Client: My target is a bacterial HEPN domain-containing protein: MAGRMNTYAEFAENDYKFFRQSYDSGNKGSALAALGQSICERYLKHIISECAHPENESEAVSKESVLRTHSLRRLMRYISGDMGIDIPDETESALDRIDGFYFTTRYPGDDSFIPTERDIDRADKAVHLCRDFVFQTMSEIEQK

My starting design is a 74-residue minibinder: LRDELDNIEDLSPEQRAALAEKYRAMSAAEIREAAKSYVGQESLEAYVENLSDSKLLMFRDDVVAEFEGKPISQ

Here is the predicted structure of the unmutated complex.
Amino acid sequence: MAGRMNTYAEFAENDYKFFRQSYDSGNKGSALAALGQSICERYLKHIISECAHPENESEAVSKESVLRTHSLRRLMRYISGDMGIDIPDETESALDRIDGFYFTTRYPGDDSFIPTERDIDRADKAVHLCRDFVFQTMSEIEQK
Amino acid sequence: LRDELDNIEDLSPEQRAALAEKYRAMSAAEIREAAKSYVGQESLEAYVENLSDSKLLMFRDDVVAEFEGKPISQ
Repeated sequence: MAGRMNTYAEFAENDYKFFRQSYDSGNKGSALAALGQSICERYLKHIISECAHPENESEAVSKESVLRTHSLRRLMRYISGDMGIDIPDETESALDRIDGFYFTTRYPGDDSFIPTERDIDRADKAVHLCRDFVFQTMSEIEQK
Repeated sequence: LRDELDNIEDLSPEQRAALAEKYRAMSAAEIREAAKSYVGQESLEAYVENLSDSKLLMFRDDVVAEFEGKPISQ
């Protein structure tokens, strides 16, 4: 069977490997800001997609709506609020600092977006923390 | 804008409808300022400052869709 990525985490892992190779080799290219945000977005959506179980149509619409957002803060609010899953403060803060980089891909302008090196370093921190949070969370849920 | 979206699950249907109408009524200039505040990063504020009106109106429509509980455009 030819391989096809079927889950949000599988998509995120594929891009995570590229992010790691580029960042760790010192190539802090401008695309890493939006890529890092996209990786985190997919990791958070993985928890929602796999673990949120709506009990009525209103909840199903809410889940579908949040799965279409690009906002990391909205995804975190759904996970911590609606799903009752605690997000470590350091992880939440790191994700908050890179929320919004999706603008450069969702609403492309005529001018290229030029992130600072600090923007890229923040993306790296957020990607690492987000991935660890999601893997830990999925492991805990699967053990129940 | 940011606080409103962050707390969207706590809003009543009436509150969401009022916010949807608030943003629907915004001009491109008004939504540009809201988007600059929303992104919160200096590099992104500069990017938003130079976005076309049509892209900002796409953002407005996505914000409205979020409050209405409708799918945003891809």

Where do they meet?

Consultant: Binder helix 1 faces the target's basic R73, R74 and R77. Helices 3 to 5 and their loops cover an aromatic patch formed by target F101, Y102, F103, Y107 and F113. All structures and binding changes here are computed, with no measurement to confirm them.

Client: What about S43P with Y47L? Both binder residues lie in helix 4 against target F113. S43 hydrogen-bonds to target D119, while Y47 touches T104 and bonds to the backbone of Y107 and G109.

Consultant: The predicted effect is strongly negative, and no reliable pose emerges. Both replacements remove a hydrogen-bonding hydroxyl, and proline may also distort the helix.

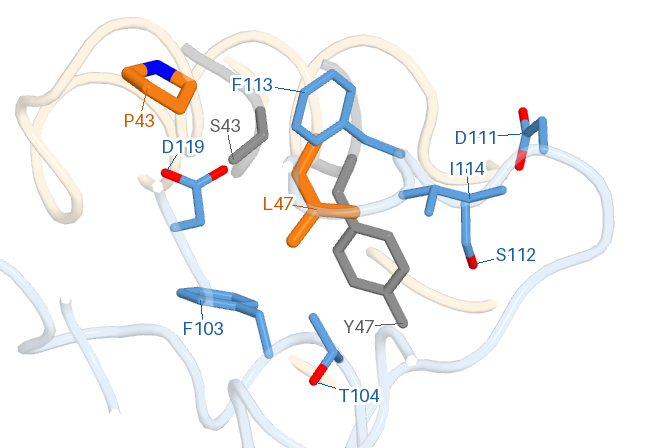
Binder S43P and Y47L near target F113 and D119, with old side chains gray, new ones orange and target residues blue. Only one of the repeated predictions is pictured each time, with dashes for its possible hydrogen bonds; only those that persist from model to model count as bonds in the text.

Client: And L44K with Y47D? L44, also in helix 4, rests on target G100, F101 and F113.

Consultant: This variant is inferior by the score, and its placement is uncertain. Charges probably suit this largely nonpolar surface poorly.

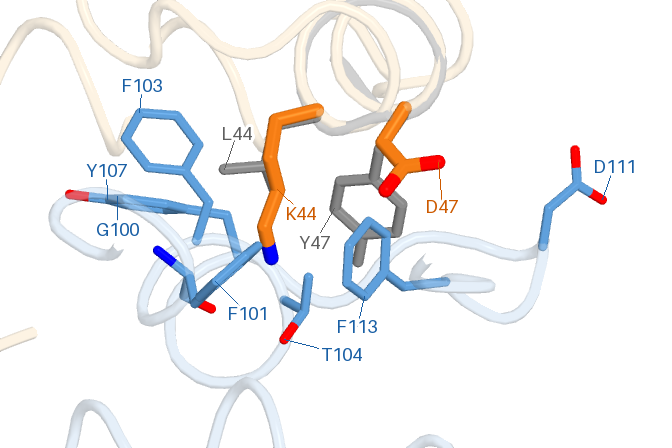
L44K and Y47D overlaid on the earlier pose, with target F101, T104 and F113.

Client: What of D6I with V39I? D6 in helix 1 forms a salt bridge with target R73, and loop residue V39 contacts target F103.

Consultant: The pair is predicted to impair binding severely. Without a dependable pose, I can only suggest that isoleucine is awkwardly bulky at one position or both.

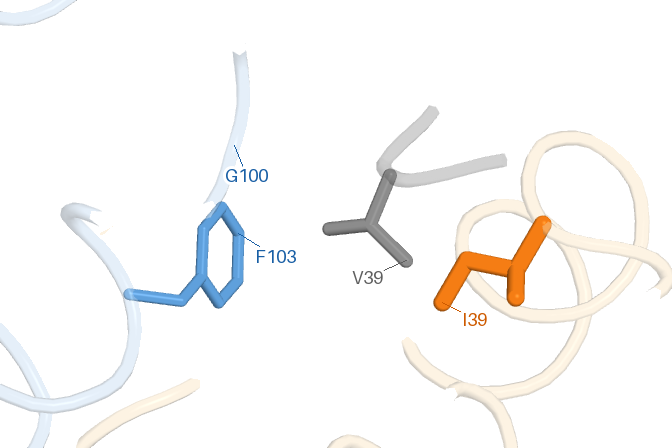
V39I overlaid on the earlier pose, with target G100 and F103.

Client: Suppose Y47E comes with K55T, in helix 5, where the lysine leans on target Y107?

Consultant: The predicted effect is negative, with no convincing complex. Every variant lacking Y47 has lost ground, suggesting that its ring and hydroxyl matter, though each carries a second replacement.

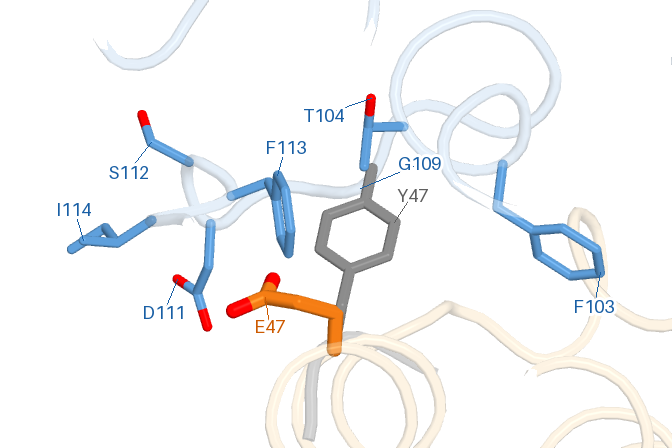
Y47E overlaid on the earlier pose, with target T104, G109 and F113.

Client: How about F59I and D62I in helix 5? F59 sits against target F103 and Y107, while D62 pairs with target R106 and hydrogen-bonds to Y107.

Consultant: They are predicted to impair binding, and the docking is unresolved. Isoleucine offers neither a flat ring nor a charge, and either loss could be responsible.

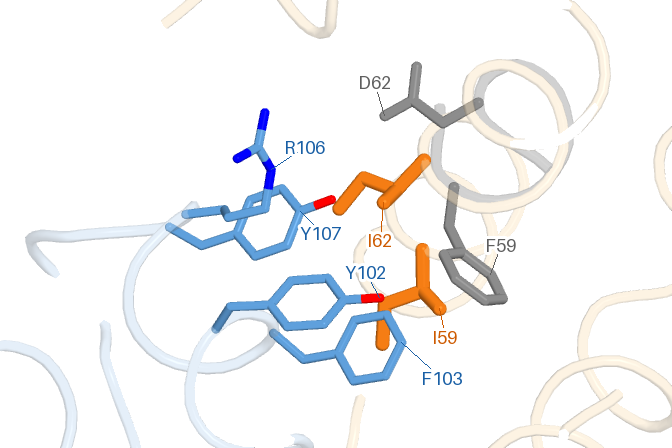
F59I and D62I with target F103, R106 and Y107.

Client: Next is D6G with L44I, changing the partner of target R73 and the leucine on target G100, F101 and F113.

Consultant: This is far superior by the score and becomes the best design so far. G6 only grazes the target's arginines, and I44 keeps F101 and F113. Binder D3 takes over the R73 salt bridge, R2 bonds to the backbone of target D96, and E9 reaches target Y78, although binder D62 and S73 lose bonds to R106. Glycine may let helix 1 settle differently, or isoleucine may fit the rings better; their effects cannot be separated.

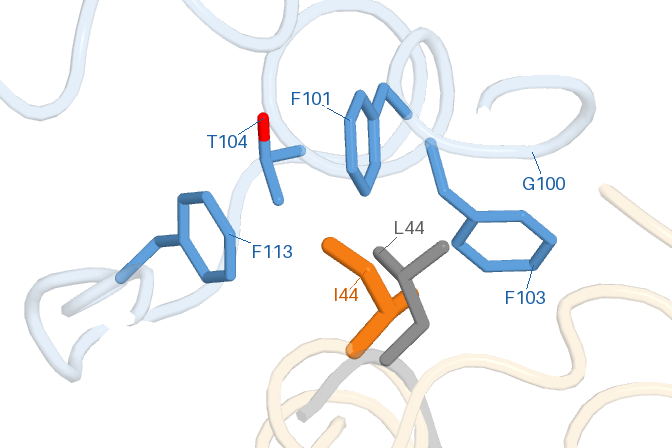
L44I with target G100, F101 and F113.

Client: On that design, what do L5V and E9D do? In helix 1, L5 just brushes target R74, while E9 forms a salt bridge with it and touches Y78.

Consultant: They are predicted to improve binding, so both carry forward. V5 lightly touches target S71 and R74, and D9 keeps the glutamate's contacts. Shorter side chains may fit more snugly, but the contacts barely explain the gain.

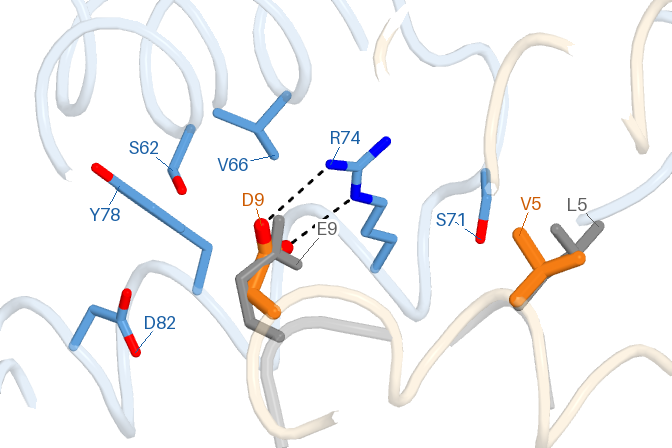
L5V and E9D with target S71, R74 and Y78.

Client: And R2M with K70F? R2 in helix 1 lies against target R73, despite their like charges, and forms salt bridges with D96 and D99. Loop residue K70 skims target R68.

Consultant: The predicted effect is negative. M2 makes only faint contacts, F70 finds no stable partner, and binder V39 loses target G100. The missing salt bridges are a plausible cause.

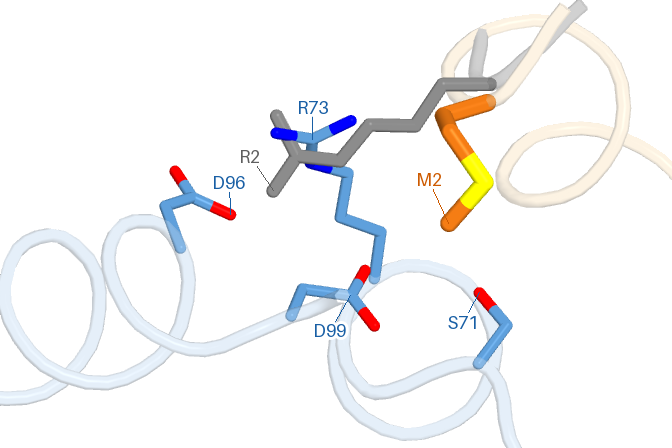
R2M with target R73, D96 and D99.

Client: What about D3E with I72P? D3 in helix 1 pairs with target R73, and loop residue I72 grazes target R68 and H70.

Consultant: By the score this is far inferior, and no pose is trustworthy. Glutamate preserves the charge, so I suspect proline's restriction of the loop.

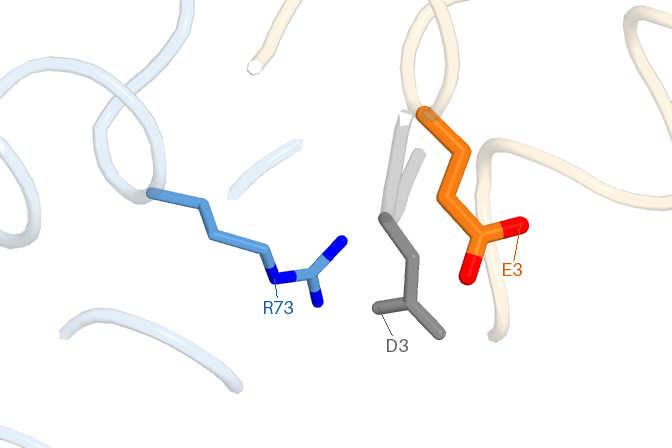
D3E with target R73.

Client: Consider L51R with F59W. Loop residue L51 now rests on target F103, as does F59, which also meets Y107.

Consultant: These are predicted to impair binding sharply, leaving the arrangement uncertain. Arginine brings charge to the aromatic patch, and tryptophan may crowd it.

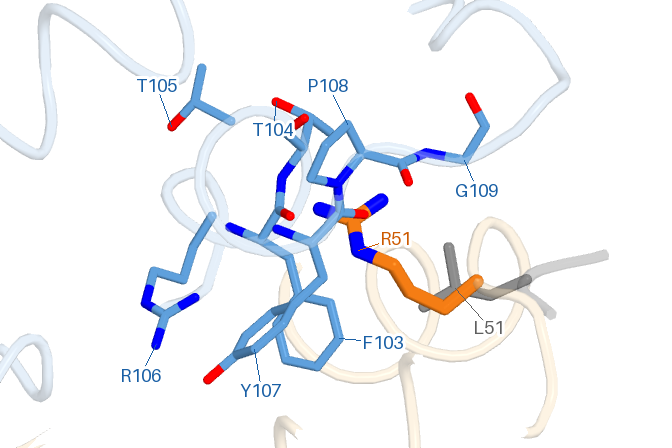
L51R overlaid on the earlier pose, with target F103, R106 and Y107.

Client: And V39M with I72E? V39 touches target G100 and F103, and I72 remains near R68 and H70.

Consultant: The predicted effect is heavily negative, without a credible pose. Methionine, like isoleucine earlier, may outgrow the space at 39, though the new charge at 72 could also contribute.

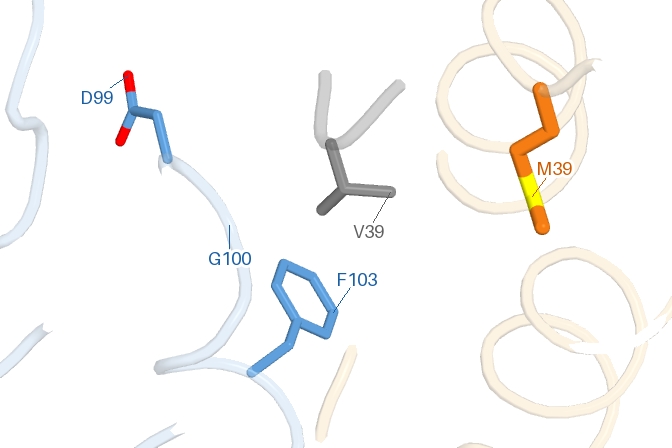
V39M overlaid on the earlier pose, with target G100 and F103.

Client: What happens with V5K and F59L? V5 brushes target S71 and R74, and F59 covers F103 and Y107.

Consultant: The variant is much inferior by the score and cannot be placed reliably. Lysine may repel the target's arginines, and leucine may match the rings less well than phenylalanine.

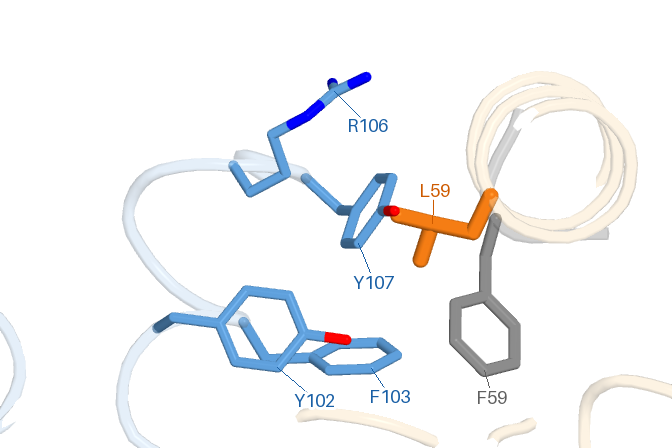
F59L overlaid on the earlier pose, with target F103 and Y107.

Client: How about D9E with L51K? D9 contacts target R74 and Y78, and L51 contacts F103.

Consultant: A large negative effect is predicted, with no settled pose. Earlier designs accommodate glutamate at 9, so suspicion falls more on another positive charge at 51.

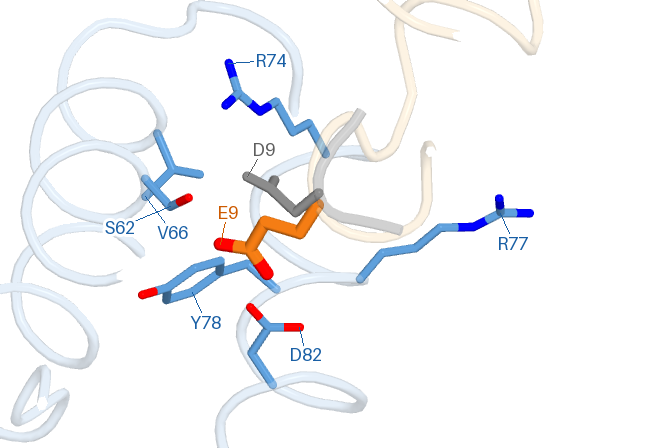
D9E overlaid on the earlier pose, with target R74 and Y78.

Client: And D9S with K55N? D9 has its salt bridge to target R74, and K55 now bonds to the backbone of target P108.

Consultant: They are predicted to impair binding greatly, and the geometry is unclear. Serine cannot form the salt bridge, and asparagine may be too short to reach P108.

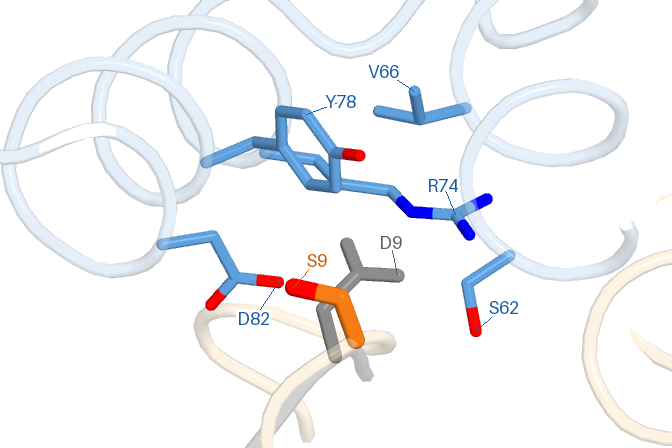
D9S overlaid on the earlier pose, with target R74 and Y78.

Client: What of E45Q with I72L? E45 in helix 4 has no lasting target contact, and I72 skims target R68 and H70.

Consultant: The predicted effect is positive, making this the best design so far. Q45 still has no steady partner, but L72 lies against target R106. Binder E66 gains packing on target R74, while L51 loses F103. Leucine's different branching may help it reach R106, although removing the charge at 45 could matter too.

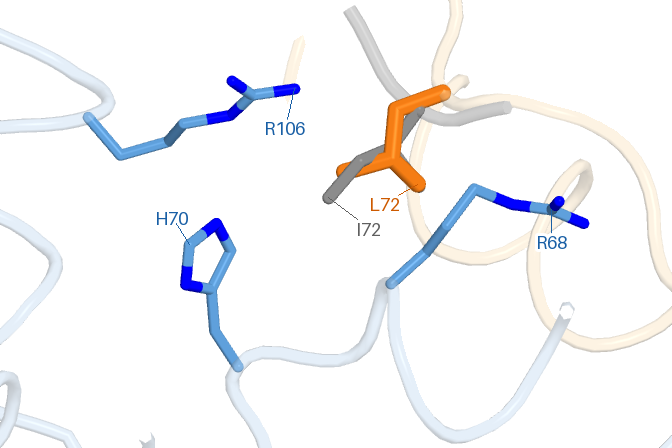
I72L with target R68, H70 and R106.

Client: From there, N7W with G40R? N7 in helix 1 hydrogen-bonds to target R77, and loop residue G40 lightly touches target D99.

Consultant: This is far inferior by the score, with no dependable complex. Tryptophan probably forfeits the hydrogen bond, and the loop may need glycine's flexibility.

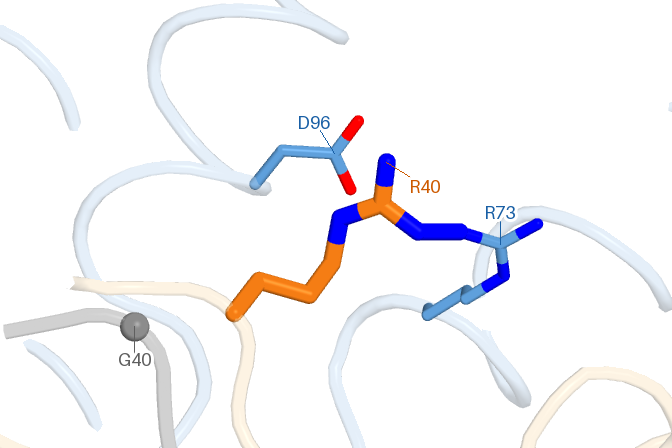
G40R with target R73 and D96.

Client: And D3E with P71A? D3 pairs with target R73, and loop residue P71 grazes target R68.

Consultant: Predicted binding is essentially unchanged, so neither is kept. E3 only brushes R73, binder R2 loses its packing there, and A71 still grazes R68. This tolerance supports blaming I72P earlier, though the background differs.

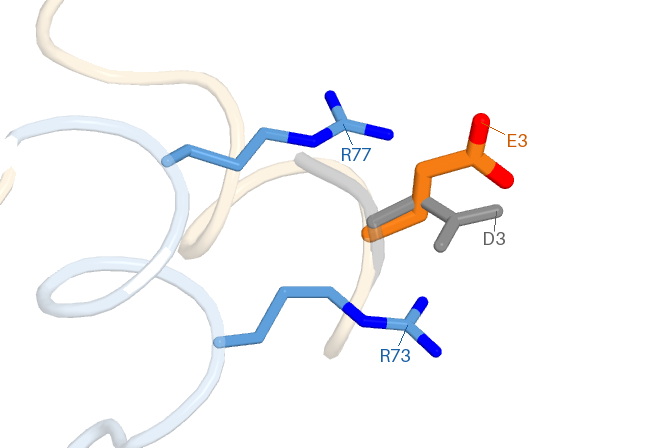
D3E with target R73 and R77.

Client: Which design is best overall?

Consultant: The one combining L5V, D6G, E9D, L44I, E45Q and I72L. It is far superior to the start by the score, with a confidently modelled interface: LRDEVGNIDDLSPEQRAALAEKYRAMSAAEIREAAKSYVGQESIQAYVENLSDSKLLMFRDDVVAEFEGKPLSQ

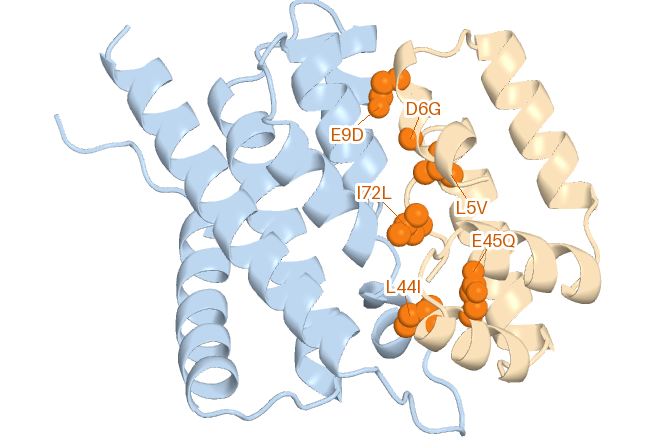
The final complex, with the target pale blue, the binder pale orange and side chains differing from the start as orange spheres.

Client: So what does this target want?

Consultant: The predictions favor a close nonpolar fit on its aromatic patch: binder Y38, V39, V48 and F59 on target F103, I44 on F101 and F113, and L51 and M58 on Y107. Binder Y47 supplies both packing and backbone hydrogen bonds, supported by polar Q41 and S43.

Around that patch, they favor acids facing the target's arginines: binder D3 at R73, D9 and E66 at R74, and D62 at R106, a salt bridge present again in the final design. They also favor small residues at binder positions 5 and 6, arginine at 2, asparagine at 7, glycine at 40 and leucine at 72.

They disfavor charges at 44, 47 and 51, larger residues at 39, proline at 43 or 72, and replacing Y47 or F59. Because every variant changes a pair of residues, each individual preference remains an inference.